# Mutating an antibody Fv against a Bacillota tetratricopeptide repeat protein

The starting design is an antibody Fv that sits across a largely helical face of its target, a tetratricopeptide repeat protein from Bacillota.

Target: MTKEQFKEALVEKIGGTSFGDEIIEELTVDFDPQKYAQNAKDKLDDRTGAILGWAHKYYENGEYAKAAAEYEKACVVMKALEAIK

Starting design: VH: EVQLQESGPSLVKPSQTLSLTCSVTGVSIRGDIVNWIRKFPGNKFEYMGYITSSGSSSYNPSLKSRISFTRDTSKNQFYLKLNSVTTEDTATYYCAIRGGLIWGAGTTVTVSS VL: DVVMTQSPVSLPVSLGDQASISCRSSQSLLNIFGNNQLHWFLQKPGQSPKLLIYKASNRASGVPDRFSGSGSGTDFTFKISRVEAEDLGVYFCFQNFMVPITFGGGTKLEIK

Here is the predicted structure of the unmutated complex.
């Protein structure tokens, strides 16, 4: 898979929002044809930790709209994973 | 080969600001979240927070009033500032990416008169 | 915050013995990708953390096969099949399932 093919797959799944475009940049900037899939999975695992940590804090504080926004980011991460598989 | 290396002063006086640099080679800092972690004497770790690949920061609430993260993408470096230090801030400071799967070497900072 | 409980605090062994270290989390560490976000590292005095096992059971590059990890959800075990002198030091588990990243209290592996 080329960098262009990988980027196109990501744009199809998650492109067009500020967060989705941030993830596309994060996953493509250091593209390596042999390691890109594992690198992307490791980076998305890290992002998931940040997303879940904030969702939990917002939920515990009763800030449910903000918690929901974090869960929407988790959906973006899951869709990005489909472009890697 | 991805490498992270922390640098800064080894000794800081109480009430001063601690400034540390995380230098990254092998990957662009635009491609990773960077975590800052410190280890106190006695084998206790504290997560300090992170800075995202786009430059947004999130801090441990225990440090929020005193800590800031910045970066310089042209130098491929991340920076930590911790204000108003006390002897309780004596620790080894680490930067880490990939959720702690890749660590820097660590830099030891002593806060002492 | 996820609380990590690691035992024992000290593990005296003879060279060639098996060593076993337990790590428990206050909630499941199995994430939406199916990964147990529990990792093990060794730290010797004056050295950086050396990652040994990641995602519960995967050996990091260059780590001898006498090191292994197992477990899922909330209960995790780290084992050394035959302890060598170079294995002495303090072992830690940590989780990155969610921020803040949190750590076990450490297990000092030492000669009895």
């Amino acid at each position: 898979m080329t960098k262009e093919q990988f980027k196109e797959a990501l744009v199809e799944k998650i492109g067009g929002t500020s967060f989705g475009d941030e993830i596309i940049e994060e996953l493509t900037v250091d593209f390596d044809p042999q390691k890109y899939a594992q690198n992307a999975k490791d980076k998305l695992d890290d992002r998931t930790g940040a997303i879940l940590g904030w969702a939990h804090k917002y939920y515990e504080n009763g800030e449910y709209a903000k918690a929901a926004a974090e869960y929407e980011k988790a959906c973006v991460v899951m869709k990005a994973l489909e472009a890697i598989k | 080969e991805v490498q992270l290396q922390e640098s800064g002063p080894s000794l800081v006086k109480p009430s001063q600001t601690l400034s540390l640099t995380c230098s990254v080679t092998g990957v662009s800092i635009r491609g990773d979240i960077v975590n800052w972690i410190r280890k106190f004497p006695g084998n206790k770790f504290e997560y300090m927070g992170y800075i995202t690949s786009s430059g947004s920061s999130s801090y441990n609430p225990s440090l929020k009033s005193r800590i800031s993260f910045t970066r310089d993408t042209s130098k491929n470096q991340f920076y930590l500032k911790l204000n108003s230090v006390t002897t309780e801030d004596t620790a080894t400071y680490y930067c880490a990416i990939r959720g702690g799967l890749i660590w820097g070497a660590g830099t030891t900072v002593t806060v002492s008169s | 915050d996820v609380v990590m409980t690691q035992s024992p605090v000290s593990l005296p062994v003879s060279l060639g013995d098996q060593a076993s270290i337990s790590c428990r989390s206050s909630q499941s560490l199995l994430n939406i990708f199916g990964n147990n976000q529990l990792h093990w590292f060794l730290q010797k005095p004056g050295q950086s953390p050396k990652l040994l096992i990641y995602k519960a059971s995967n050996r990091a590059s260059g780590v001898p096969d006498r090191f292994s990890g197992s477990g899922s959800g909330t209960d995790f075990t780290f084992k050394i099949s035959r302890v060598e002198a170079e294995d002495l030091g303090v072992y830690f588990c940590f989780q990155n399932f969610m921020v803040p990243i949190t750590f076990g209290g450490g297990t000092k592996l030492e000669i009895k």

Numbering is sequential along each chain, not by antibody convention. The heavy-chain loops CDR-H1 and CDR-H2 lie along the target's acidic stretch from E22 to D30 and reach across to K43, R47 and W54. CDR-H3 meets target K43 and D46, while the light-chain loops surround target D45 and cover hydrophobic surface at L52, V77, M78 and L81. All structures and binding changes here are computed predictions, not measurements. Each candidate is compared with the parent sequence, the best design up to that point.

1. Heavy-chain S54N comes out level in the prediction and is not kept. In CDR-H2, asparagine rests against target E22 and hydrogen-bonds to it just as serine does, so the two seem interchangeable.

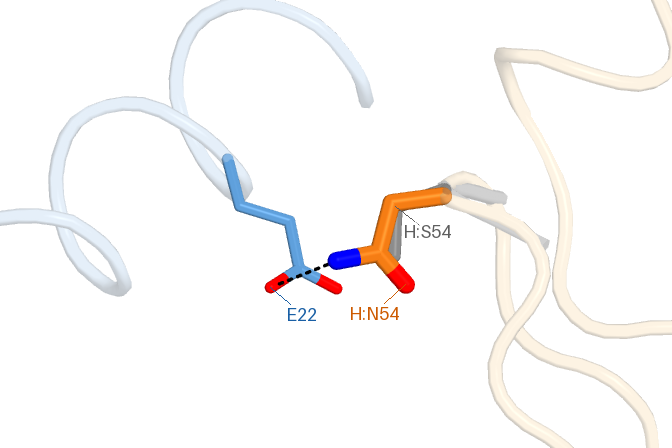
Heavy-chain S54N beside target E22, with the old side chain gray, the new one orange and the target's residues blue. Dashes in these pictures mark polar contacts in a single prediction; the description keeps to bonds found in a majority of the models.

2. Heavy-chain R30W is expected to be a much weaker binder. This CDR-H1 arginine forms a salt bridge with target E25 and leans on V29. Tryptophan cannot pair with that charge, a plausible cause, although the variant cannot be placed reliably on the target.

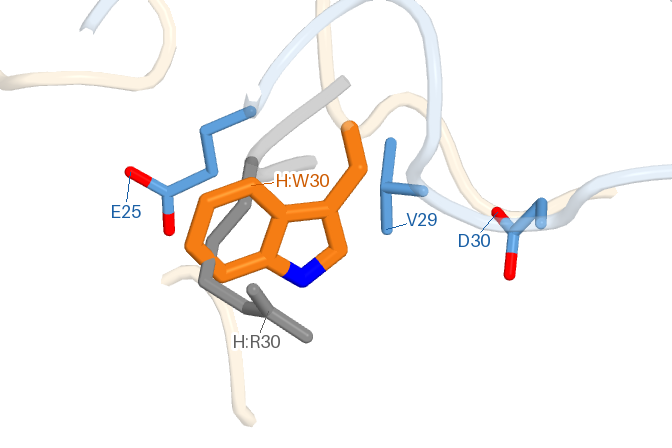
Heavy-chain R30W with target E25, V29 and D30.

3. Heavy-chain I33H leaves predicted binding about the same, and the parent sequence stands. In CDR-H1, isoleucine lies against target R47, whereas histidine lies against D46. Trading one neighbour for the other apparently gains little.

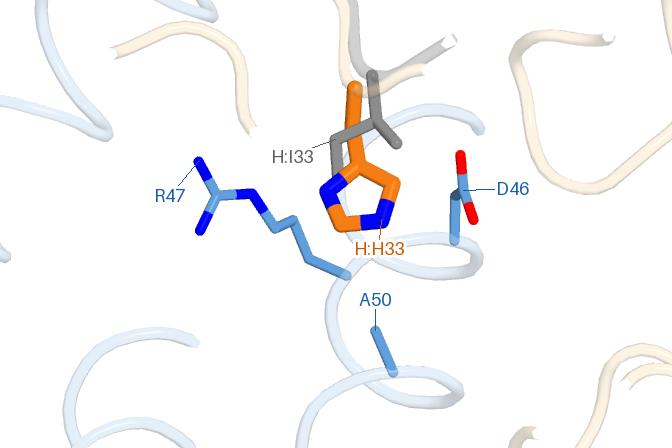
Heavy-chain I33H with target D46, R47 and A50.

4. Heavy-chain R30Y comes out far behind in the prediction. Again there is no trustworthy placement to inspect. Two neutral aromatics faring alike suggests that the site opposite target E25 needs arginine's charge, its flexibility, or both.

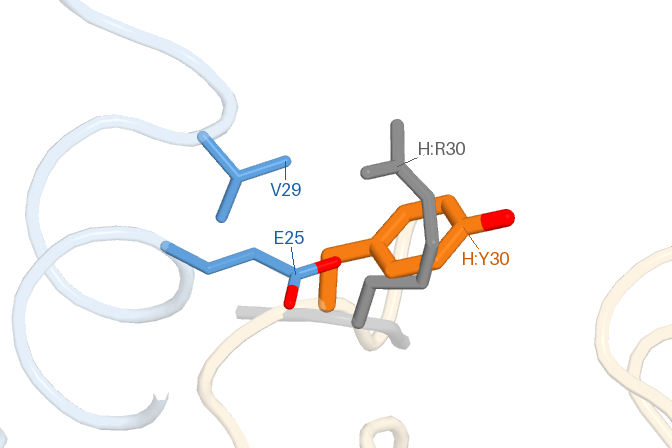
Heavy-chain R30Y with target E25 and V29.

5. With heavy-chain G31V, the Fv is expected to be a far weaker binder. This CDR-H1 glycine hydrogen-bonds through its backbone to target K43. A branched side chain may crowd that close approach, but the modelled complex is too uncertain to show it.

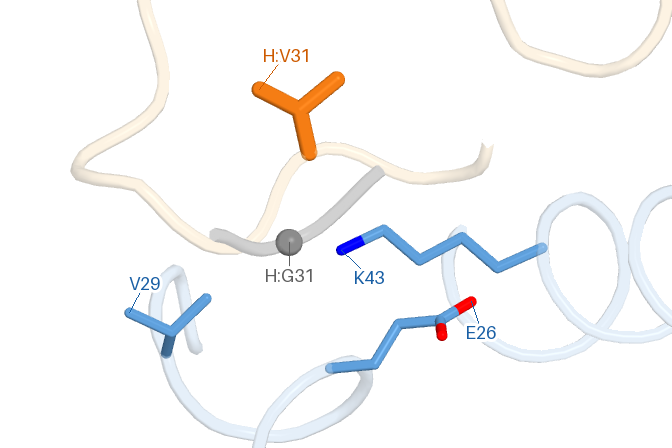
Heavy-chain G31V laid onto the parent's pose, with target E26, V29 and K43.

6. Heavy-chain S54G comes out ahead in the prediction and becomes the parent sequence. Glycine holds target E22 through a backbone hydrogen bond, and heavy-chain I33 picks up contact with target D46. That contact also appears with S54N, without benefit, so the likelier explanation is that glycine lets the loop settle more comfortably.

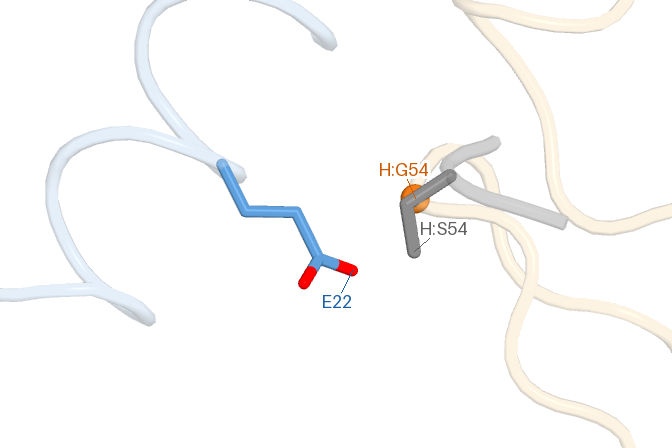
Heavy-chain S54G beside target E22.

7. Heavy-chain L101K is expected to be a stronger binder and is carried forward. Leucine in CDR-H3 has no consistent partner, whereas lysine forms a salt bridge with target D46. Heavy-chain R98 also gains one with target D42, although heavy-chain S53 loses its hydrogen bond to target R47. Added positive charge appears to suit this acidic patch.

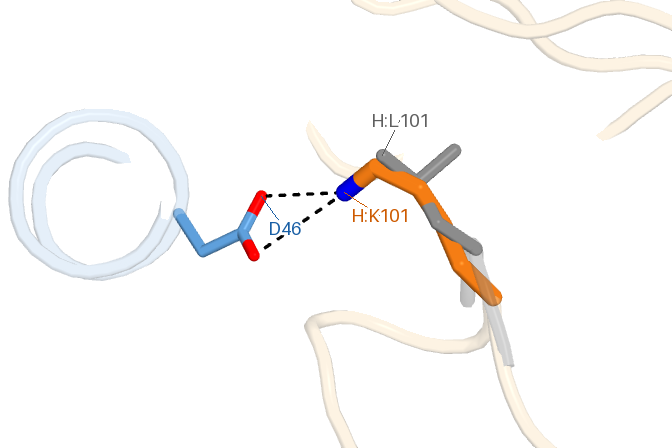
Heavy-chain L101K beside target D46.

8. Heavy-chain Y50L ends up neither ahead nor behind in the prediction, so tyrosine stays. Its ring, in CDR-H2, covers target A50, and it hydrogen-bonds to W54; leucine only grazes A50. Those contacts seem to matter less than their appearance suggests.

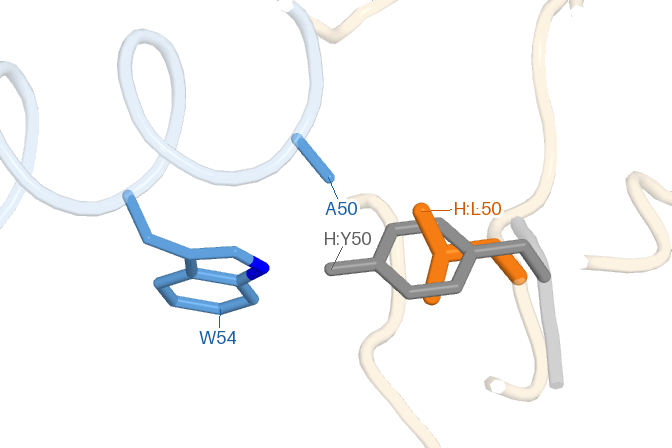
Heavy-chain Y50L with target A50 and W54.

9. Light-chain F97L falls behind in the prediction. The CDR-L3 phenylalanine sits against target L52, while leucine gives up that contact and just brushes G49. The salt bridge from heavy-chain R98 to target D42 also goes, but candidate 8 tolerates that loss, which points to the missing ring.

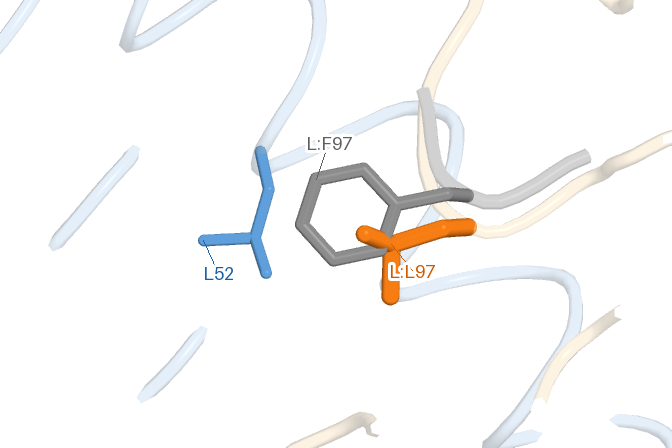
Light-chain F97L beside target L52.

10. Heavy-chain S58G is expected to be a weaker binder. Serine in CDR-H2 both nestles against target W54 and hydrogen-bonds to it, while glycine makes no lasting contact. Unlike the serine at heavy-chain position 54, this one seems to be needed for its side chain.

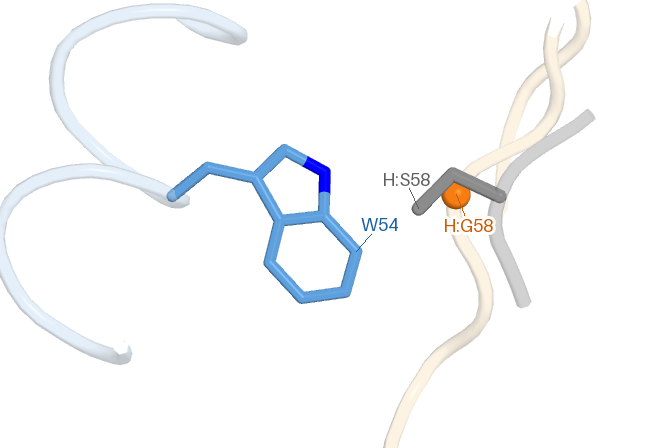
Heavy-chain S58G beside target W54.

11. Heavy-chain G31R lands far behind the parent sequence in the prediction. Arginine reaches target V29, but the backbone bond to K43 disappears. Heavy-chain S28 and R30 both leave V29, and S28 loses its backbone bond to target D30. Together with the valine result, this suggests the loop cannot accommodate a sizeable side chain here.

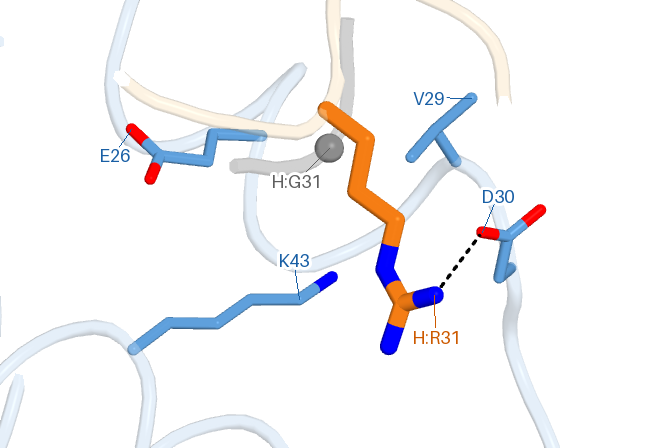
Heavy-chain G31R with target E26, V29, D30 and K43.

12. Heavy-chain I33K is expected to be a stronger binder, and the mutation joins the parent sequence. Isoleucine's contact with target R47 gives way to packing and a salt bridge with D46. Heavy-chain N35 gains a hydrogen bond to the same aspartate, and heavy-chain S53 recovers its bond to target R47. In exchange, heavy-chain K101 and R98 lose their salt bridges to target D46 and D42, respectively. Since mostly neutral histidine reaches D46 without benefit in an earlier parent, charge probably makes the difference.

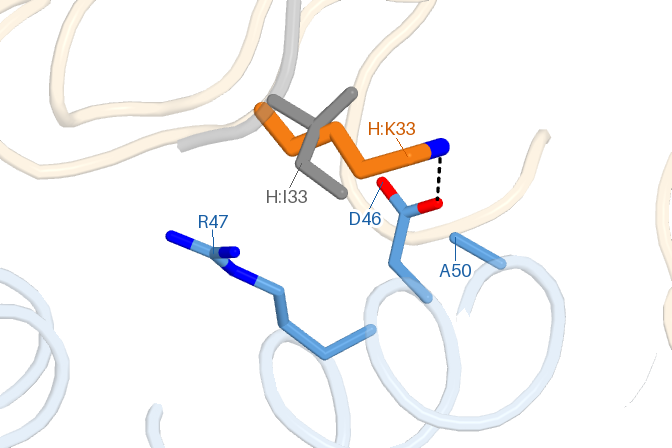
Heavy-chain I33K with target D46, R47 and A50.

13. Heavy-chain V27T comes out behind in the prediction. This CDR-H1 valine rests against target D30, and the similarly shaped threonine hydrogen-bonds to it instead. The contacts do not readily explain the drop; perhaps the bond fails to repay the cost of stripping water from the hydroxyl.

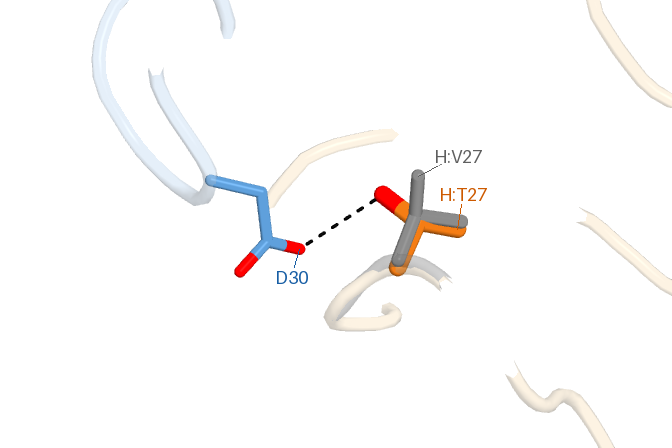
Heavy-chain V27T beside target D30.

14. A much weaker binder is expected from heavy-chain D32P. Aspartate only skims target K43, and proline finds no regular partner, but the surrounding CDR-H1 loses its hold. Heavy-chain V27 leaves target D30, and heavy-chain G31 and N35 lose their hydrogen bonds to target K43 and D46. Proline's constrained backbone probably reshapes the loop.

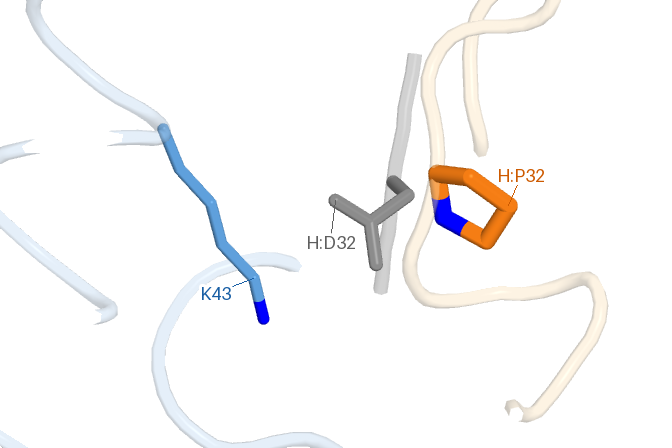
Heavy-chain D32P beside target K43.

15. Heavy-chain G54F comes out far behind in the prediction. Glycine in this parent lightly contacts target E22 and R47, whereas phenylalanine lies across D21, E22 and E25. Meanwhile, heavy-chain K33 packing and the N35 hydrogen bond at target D46 are lost, as is the bond from heavy-chain S53 to target R47. A bulky nonpolar ring likely suits these carboxylates poorly and shifts the neighbouring loops.

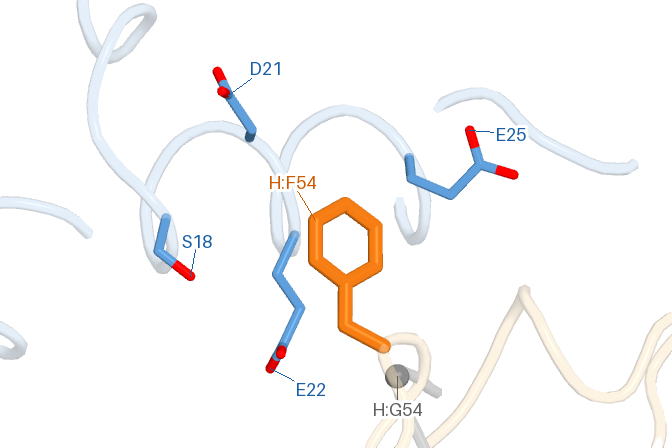
Heavy-chain G54F with target S18, D21, E22 and E25.

The best design overall is candidate 12, carrying heavy-chain I33K/S54G/L101K with the light chain unchanged. It is expected to be a far stronger binder than the starting design, and its interface is predicted with confidence.

Final design: VH: EVQLQESGPSLVKPSQTLSLTCSVTGVSIRGDKVNWIRKFPGNKFEYMGYITSGGSSSYNPSLKSRISFTRDTSKNQFYLKLNSVTTEDTATYYCAIRGGKIWGAGTTVTVSS VL: DVVMTQSPVSLPVSLGDQASISCRSSQSLLNIFGNNQLHWFLQKPGQSPKLLIYKASNRASGVPDRFSGSGSGTDFTFKISRVEAEDLGVYFCFQNFMVPITFGGGTKLEIK

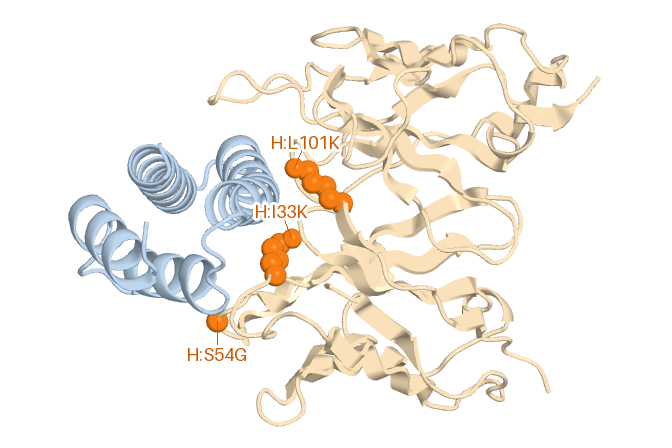
The whole final complex, with the target pale blue, the binder pale orange and the side chains of heavy-chain I33K/S54G/L101K as orange spheres.

The predictions favor positive charge facing the target's acidic residues. In the final model, heavy-chain K33 pairs with target D46, heavy-chain K101 with target D42 and D45, light-chain K55 with target D45, and heavy-chain R30 with target E25. Around these charges, they favor an aromatic ring at light-chain 97 against target L52, serine at heavy-chain 58 against target W54, nonpolar valine at heavy-chain 27, and glycine at heavy-chain 31 and 54. Heavy-chain 50 accepts either tyrosine or leucine. The heavy-chain changes to avoid are aromatics at 30, bulk at 31 or 54, and proline at 32, even when the new side chain adds contacts of its own.